The target is a thioesterase from Sneathiella.

Target sequence: MSGYMESYRGQVLMRECDLLGHMNIQYYGARISLAMCNMFHVIGLDPDDLKNGKRGLAVVHQDSRYVAELHAGDIIHMESAVVGSSERTVTIDHRLYNSVDDGLVFSSRMTSAYMDLESRKAIPLSDAIRHKVAELKIDGEDAA

Starting binder: NDDDDDNRYTKIFTAEEVEEIAEENEDDPDFTSFDLANVLRFRALKKFGIDGGEFTVRLTPLPDGSFVVVVTVR

Predicted starting complex, target first:
């Protein structure tokens, strides 16, 4: 789909599954953290600012939908799109798929505030982030 | 009936509970706000006995440092 990009690809591990071979639900969300690391670069966050602890993103709102089971050894991938923004926030939609059949298994729409970690305040998106977000953002009908 | 509907469940994590989770993970420099949200979401699902099926979870931090987690089962 236009505007969605692969932000993570991996495999369901046996240690993430119960005795019946089903992936425990706690591990679905871990893929969001990995996908967001890739999306940081895409949306123009300066990696030096992230590593030196000057900047970060803080969850302001998150809606997640758990749709289908995964099993040990399944190949999975996350697709992510920028679907909204404000002066201080970016909203990214993450969709996790079973890569074998392209079935949606989990989705999460997350609004995150751009943070000055020293002052612990939300601050306006940097010009770099604002420009990248405007370039990448899907038109509003897909943001709903 | 109690405060929860049959298909909707709400857990409020106090700011103190949230800080305890952050302290438990202070040795992990890669632990972020996203990981905190993942932990809170899982603890709410575990509290409500939800381990499969189709459901949604809404997570909202409040200004006092607490988090509201609402689980809706389909």
């Amino acid at each position: 789909m236009s505007g969605y990009m692969e932000s993570y690809r991996g495999q369901v591990l046996m240690r993430e599954c119960d005795l019946l071979g089903h992936m425990n639900i706690q591990y679905y969300g871990a893929r969001i953290s990995l996908a967001m690391c890739n999306m940081f670069h895409v949306i123009g966050l300066d990696p030096d600012d992230l590593k030196n602890g000057k900047r970060g993103l803080a969850v302001v709102h998150q809606d997640s939908r758990y749709v289908a089971e995964l099993h040990a050894g399944d190949i999975i991938h996350m697709e992510s799109a920028v679907v909204g923004s404000s002066e201080r926030t970016v909203t990214i939609d993450h969709r996790l798929y079973n890569s074998v059949d392209d079935g949606l298994v989990f989705s999460s729409r997350m609004t995150s505030a751009y943070m000055d970690l020293e002052s612990r305040k939300a601050i306006p998106l940097s010009d770099a982030i604002r420009h990248k977000v405007a370039e990448l953002k899907i038109d509003g009908e897909d943001a709903a | 009936n109690d405060d929860d509907d049959d298909n909707r469940y709400t857990k409020i994590f106090t700011a103190e509970e949230v800080e305890e989770i952050a302290e438990e993970n202070e040795d992990d420099p890669d632990f972020t706000s996203f990981d905190l949200a993942n932990v809170l979401r899982f603890r709410a699902l575990k509290k409500f006995g939800i381990d499969g099926g189709e459901f949604t979870v809404r997570l909202t931090p409040l200004p006092d440092g607490s988090f509201v987690v609402v689980v809706t089962v389909r």

All structures and binding outcomes here come from computation, and none has been measured.

## Design 1: G53L

Taken on its own, G53L is predicted to disfavor binding. The binder's loop glycine only grazes target Y66, whereas leucine reaches target A68 and E69. Binder E54 gains a backbone hydrogen bond to target Y66, and binder N38 switches its hydrogen bond from the backbone of target G29 to that of Q26. These contacts don't explain the decline, and the starting design stays.

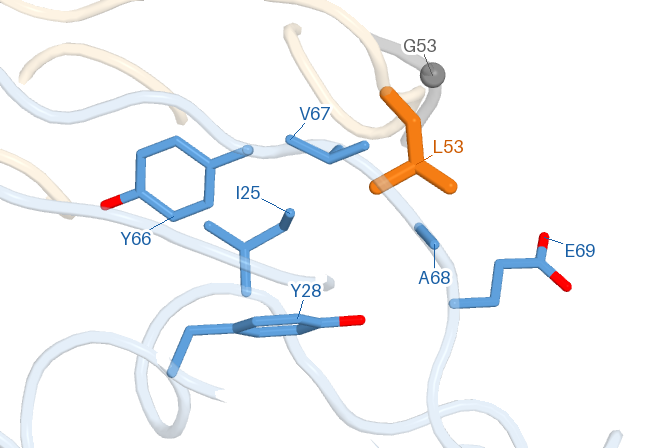
G53L near target Y66, V67, A68 and E69, with the old side chain in gray, the new one in orange and target residues in blue. Here and below, any dashes link polar atoms that lie close in one sampled model; the text follows the consensus of the predictions, so the two can differ.

## Design 2: A37E and D51S

The A37E/D51S variant's predicted grip on the target is far looser than before. Binder A37, in helix 3, lies at the edge of contact with target V59 and Q62, as loop residue D51 does with target I25. The variant cannot be placed reliably. Glutamate may be too large and charged for the space beside target V59, but neither substitution is tested alone.

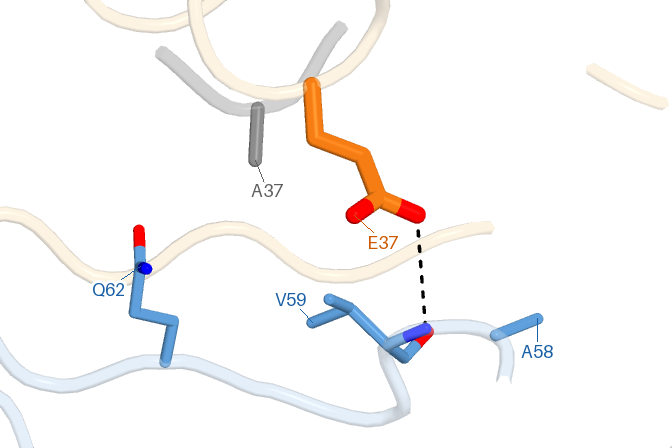
A37E with target A58, V59 and Q62.

## Design 3: V57L

The computed verdict on V57L is greatly reduced binding. In binder strand 2, valine pairs its backbone with target S64 and rests against Y66. Leucine instead pairs with and packs against target Q62, while binder S33, E35's predecessor D35 and N38 lose their hydrogen bonds to the target. This suggests that replacing a compact, strand-favoring side chain with a longer one shifts the strand pairing and disturbs the helix too.

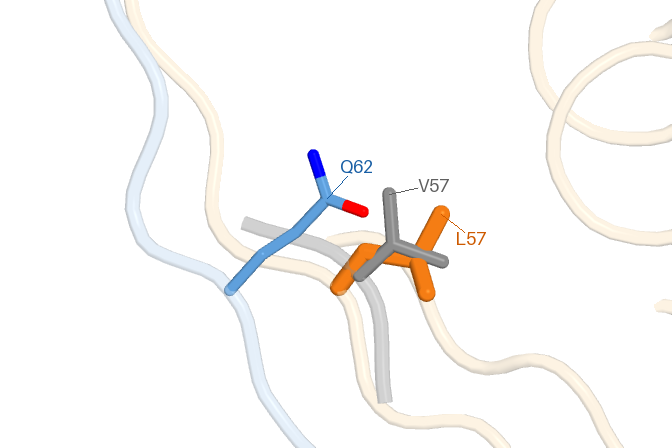
V57L beside target Q62, with the old binder overlaid on the new pose.

## Design 4: R41P, T56Y and V57H

Taken together, R41P, T56Y and V57H are predicted to disfavor binding strongly. Binder R41 hydrogen-bonds to target Q62 and Y66, while proline hardly reaches Q62. Binder Y56 keeps threonine's contact with target R65, and H57 adds hydrogen bonds to target Q62, S64 and Y66, but binder S33 loses its bond to target V59. Proline distorting helix 3 is a plausible cause, though not an isolated one.

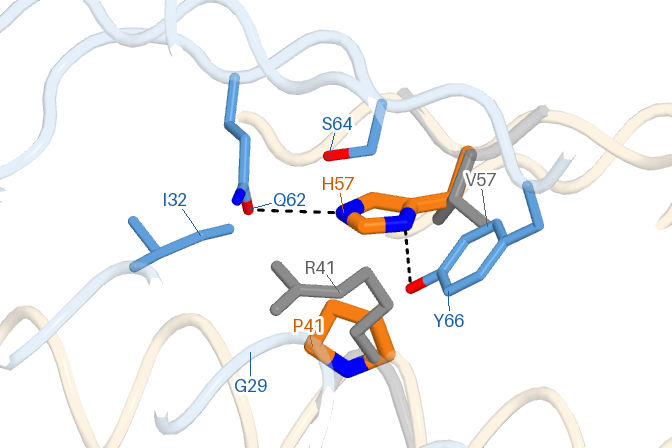
V57H and R41P among target G29, I32, Q62, S64 and Y66.

## Design 5: R41M

The R41M variant's modelled grip is about as tight as before. Methionine lies against target Q62, giving up arginine's hydrogen bonds to Q62 and Y66 and its packing on Y66. This helix position apparently can do without a positive charge. With no gain, the starting binder remains the best design so far.

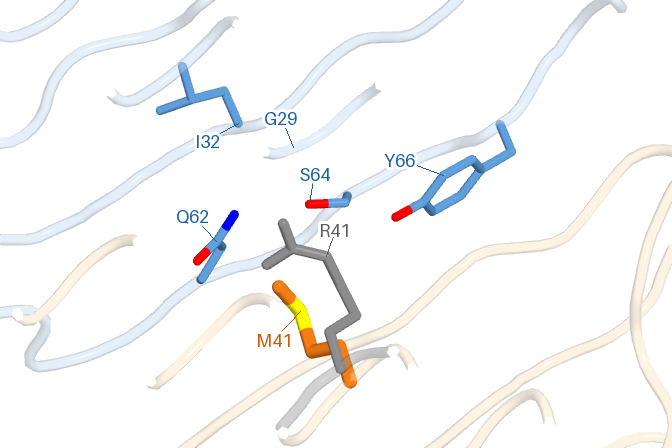
R41M with target Q62, S64 and Y66.

## Design 6: S33V and F55L

The verdict on S33V with F55L is essentially unchanged predicted binding. Binder V33 trades serine's hydrogen bond to the target V59 backbone for nonpolar contact with target L57 and V59. In strand 2, L55 keeps the backbone pairing and packing with target Y66 but loses I25. Binder F42 now meets target I25 and binder L45 meets Y66, which may compensate. Neither substitution is kept.

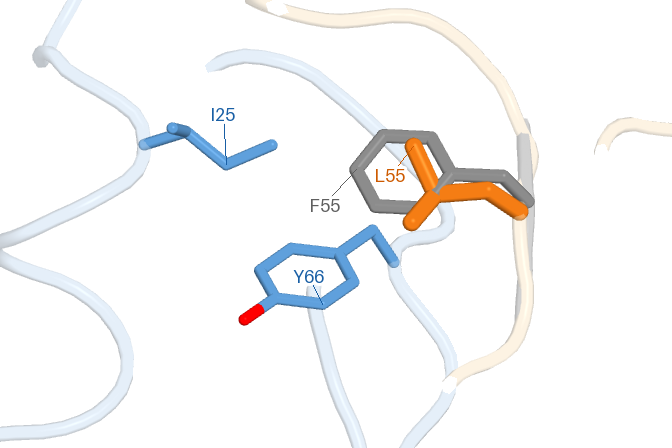
F55L beside target I25 and Y66.

## Design 7: F34L and E54Y

As a pair, F34L and E54Y are expected to disfavor binding sharply. Binder F34 reaches from helix 3 into a largely hydrophobic pocket of target S33, M36, F40, L57, V59 and M110. Leucine retains only M36, F40 and M110, and binder S33 moves its hydrogen bond from target V59 to L57. Binder Y54 touches target V67 just as glutamate does, so an underfilled pocket seems the likelier cause.

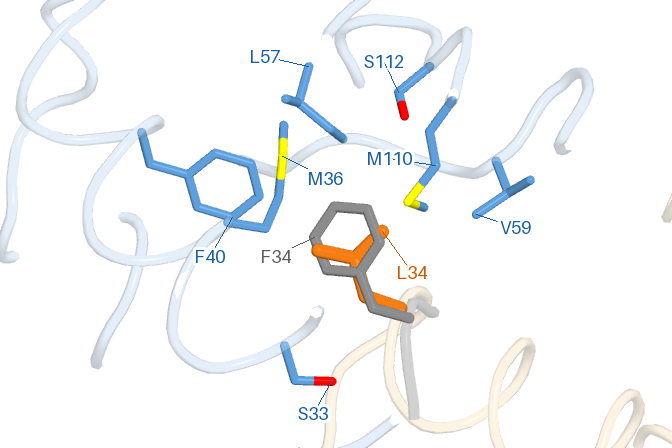
F34L among target M36, F40, L57, V59 and M110.

## Design 8: F55Y

The F55Y variant's computed grip is much looser than before. Tyrosine holds on to target Y66 but loses I25. Binder R41 also stops packing against target Y66, and binder S33 shifts its hydrogen bond to target L57. The F55L design loses the same I25 contact without a net penalty, so the trouble may lie in accommodating the added polar hydroxyl.

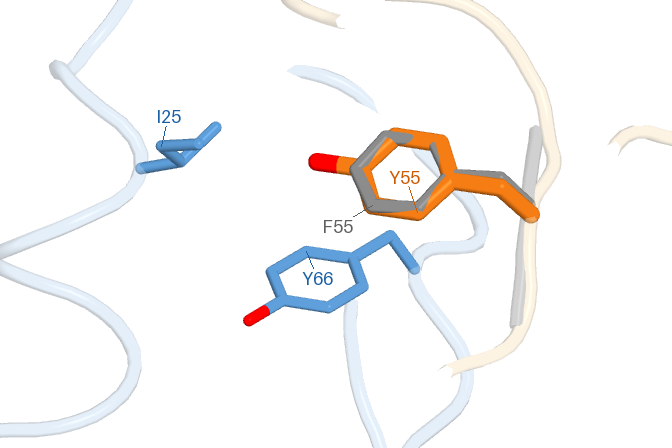
F55Y with target I25 and Y66.

## Design 9: F34A and R58K

The predicted verdict on F34A with R58K is greatly reduced binding. Alanine makes no lasting contact with the target pocket. On the binder strand, K58 still lies against target H61 but lacks arginine's salt bridge to D63, and binder R41 loses its packing on target Y66. Either substitution could contribute, although the result fits design 7 in suggesting that the pocket needs a large side chain.

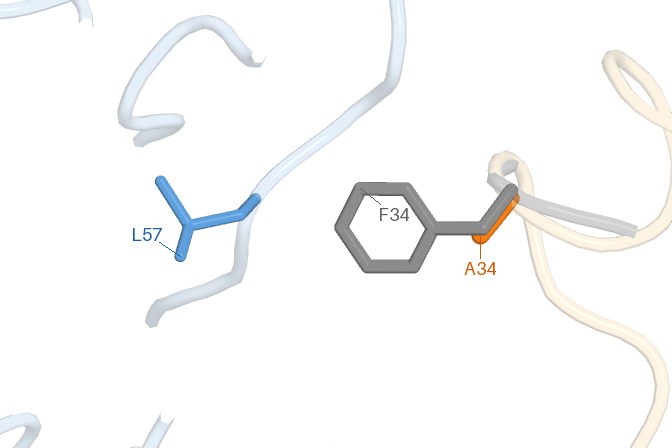
F34A near target L57, with the old binder overlaid on the new pose.

## Design 10: I50L

On its own, I50L appears to disfavor binding in the model. Both isomers only brush target I25 from this binder loop, while binder F42 gains contact with target I25 and binder L45 with Y66. The contacts offer no clear reason for the drop.

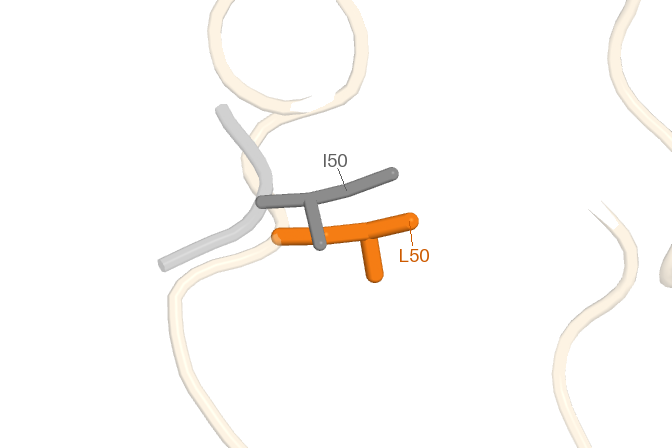
I50L, with no target residue near enough to draw.

## Design 11: D35E

The D35E variant's predicted grip is tighter than before. Both acids hydrogen-bond from helix 3 to target S33, so no new contact accounts for the gain. Glutamate's extra methylene may let the same bond form with more comfortable geometry. This becomes the best design so far, and E35 is carried forward.

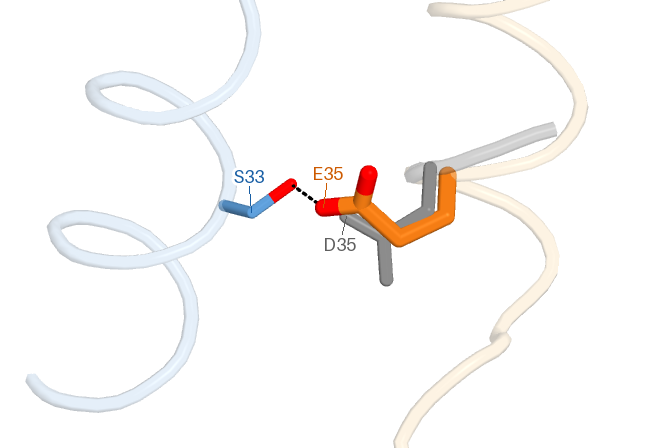
D35E beside target S33.

## Design 12: G53L and F55K

The computed verdict on G53L with F55K is reduced binding. Binder L53 reaches target V67, A68 and E69, and K55 preserves phenylalanine's contacts with target I25 and Y66. Among other shifts, binder V57 loses target Y66, and binder E54 swaps packing on V67 for a backbone bond to Y66. A flexible, charged lysine may be a poor replacement for a ring on this nonpolar surface, but G53L also hurts by itself in design 1.

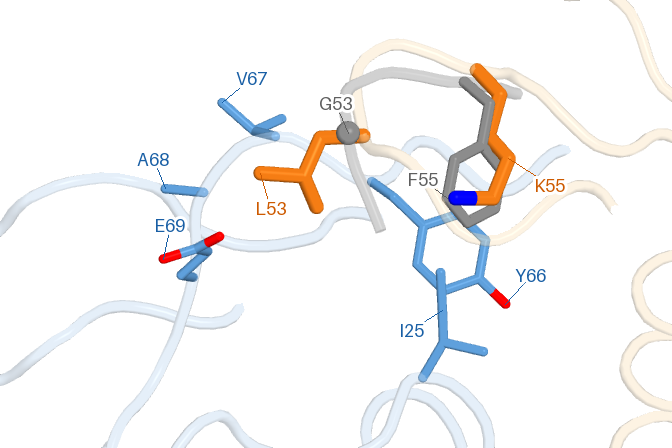
F55K and G53L with target I25 and Y66 through E69.

## Design 13: F42N, D51W and F55I

Taken together, F42N, D51W and F55I are predicted to disfavor binding. Binder N42 stays against target Q26 and adds a hydrogen bond to its backbone. Binder I55 keeps target Y66 but loses I25, which binder W51 and L45 now contact. Covering I25 from other positions seemingly fails to make up for removing both phenylalanines, though the individual effects can't be separated.

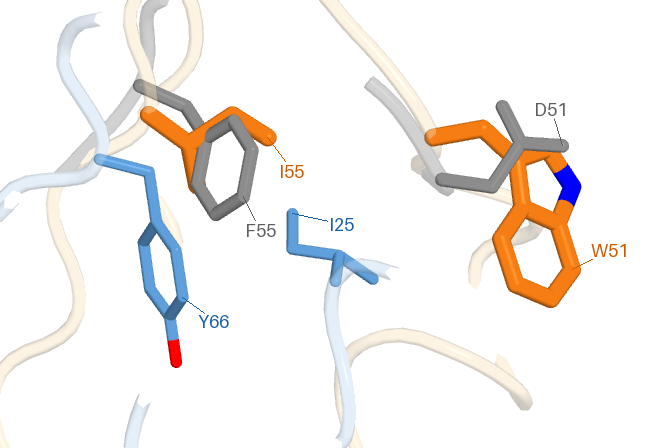
F55I and D51W near target I25 and Y66.

## Design 14: F55G and V57T

The F55G/V57T variant's modelled grip is far looser than before. Binder F55 and V57 pair with the backbones of target Y66 and S64, respectively, and both pack against Y66. No dependable bound arrangement emerges for the variant. Glycine removes the ring and favors flexibility, while threonine puts a hydroxyl in place of a methyl, so together they probably undermine both the strand and its nonpolar face.

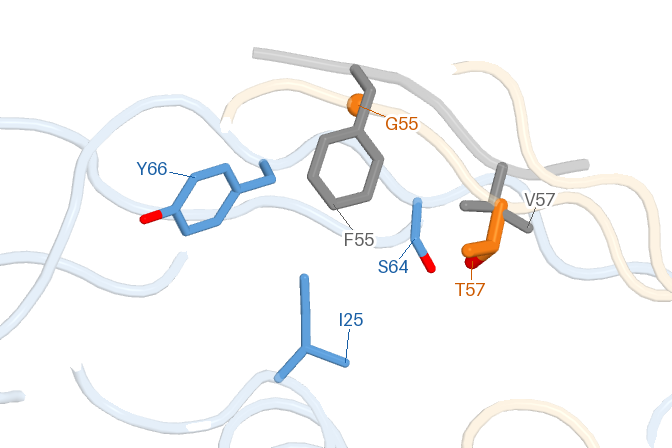
F55G and V57T with target I25, S64 and Y66.

## Design 15: R41Q and L45I

The predicted verdict on R41Q with L45I is improved binding. Binder Q41 keeps a hydrogen bond to target Q62 while letting go of Y66. One helical turn along, I45 packs against target I25 and Y66, which L45 only skims in the best design so far. Binder E54 loses its packing on target V67. A snugger nonpolar fit may explain the gain, but the credit belongs to the pair, and both join E35 going forward.

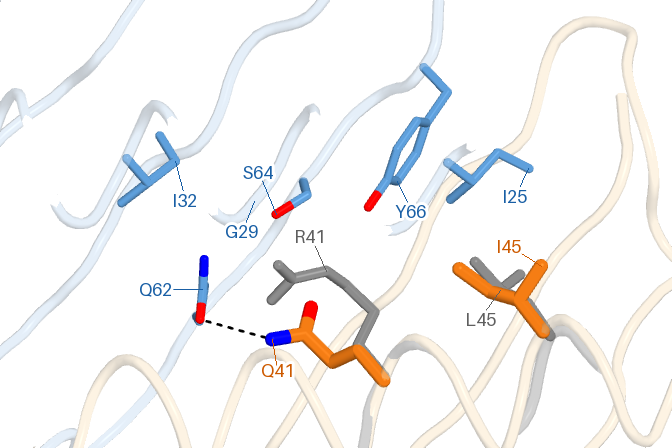
R41Q and L45I with target I25, Q62 and Y66.

## Design 16: E54P and F55K

In combination, E54P and F55K are expected to disfavor binding. Binder loop position 54 makes only glancing target contact with either side chain. K55 keeps the backbone pairing and packing with target Y66 but loses I25. This second setback involving lysine suggests a preference for a hydrophobic residue at 55, although proline could also constrain the loop unfavorably.

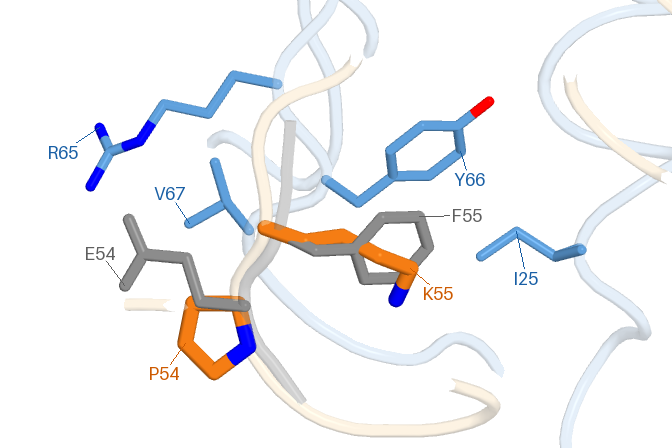
F55K and E54P near target I25, R65, Y66 and V67.

## Design 17: G53L, T56S and P61A

The G53L/T56S/P61A variant's computed grip is tighter than before. Binder L53 spreads across target Y66, V67, A68 and E69, and S56 retains contact with target R65. A61 still packs against target V60 and adds a backbone hydrogen bond to it, plausibly because alanine has the amide hydrogen that proline lacks. Binder E54 regains target V67, while binder I45 loses I25.

Since G53L fares poorly in designs 1 and 12, extended strand pairing is an appealing explanation, but P61A is never tested alone. All three substitutions are kept.

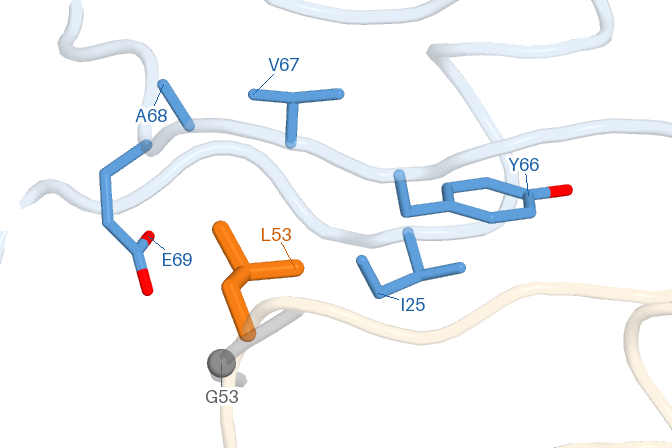
G53L with target I25 and Y66 through E69.

## Design 18: F42Y

The verdict on F42Y is roughly unchanged predicted binding. Either ring rests against target Q26 from helix 3, and the hydroxyl finds no new partner on the target. The binder keeps F42.

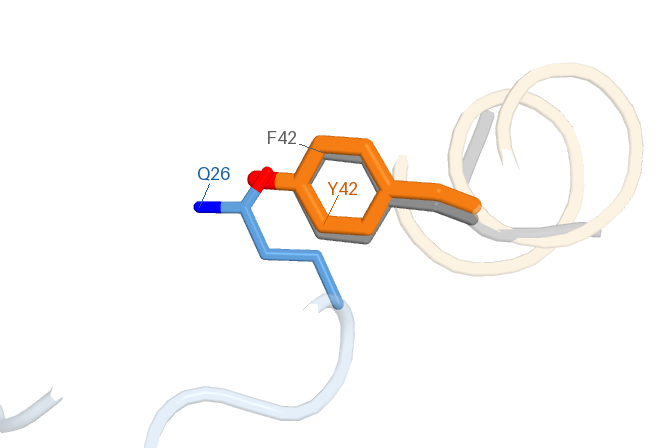
F42Y beside target Q26.

## What the predictions favor

The best design overall is design 17, carrying D35E, R41Q, L45I, G53L, T56S and P61A. It has a confidently modelled interface and is predicted to bind far better than the start.

Final binder: NDDDDDNRYTKIFTAEEVEEIAEENEDDPDFTSFELANVLQFRAIKKFGIDGLEFSVRLTALPDGSFVVVVTVR

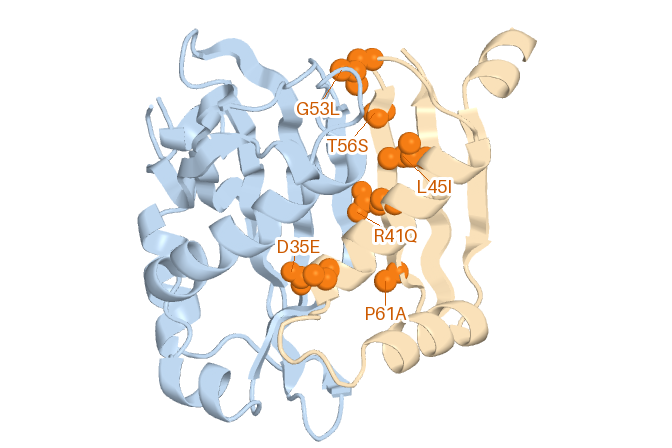
The whole final complex, with the target pale blue, the binder pale orange and side chains that differ from the start shown as orange spheres.

The predictions favor a binder strand that pairs along the target's own, with binder 55, 57, 59 and 61 bonding to the backbones of target Y66, S64, Q62 and V60. Compact valine suits binder 57, and alanine at 61 permits a bond that is absent with proline. Phenylalanine suits 55, against target I25 and Y66, with leucine tolerated alongside S33V. Leucine at loop position 53 covers target Y66 through E69, but its value is uncertain.

On the binder helix, they favor a large aromatic at 34 for the pocket around target M36, F40 and M110, and glutamate at 35 for target S33. Glutamine at 41, bonded to target Q62, works together with isoleucine at 45, against target Y66. Either phenylalanine or tyrosine serves at 42.

The binder changes to avoid, on these predictions, are leucine at 57 or 50, tyrosine at 55, and G53L by itself. Combined substitutions also argue, less directly, against shrinking 34, glutamate at 37, proline at 41, and lysine or glycine at 55.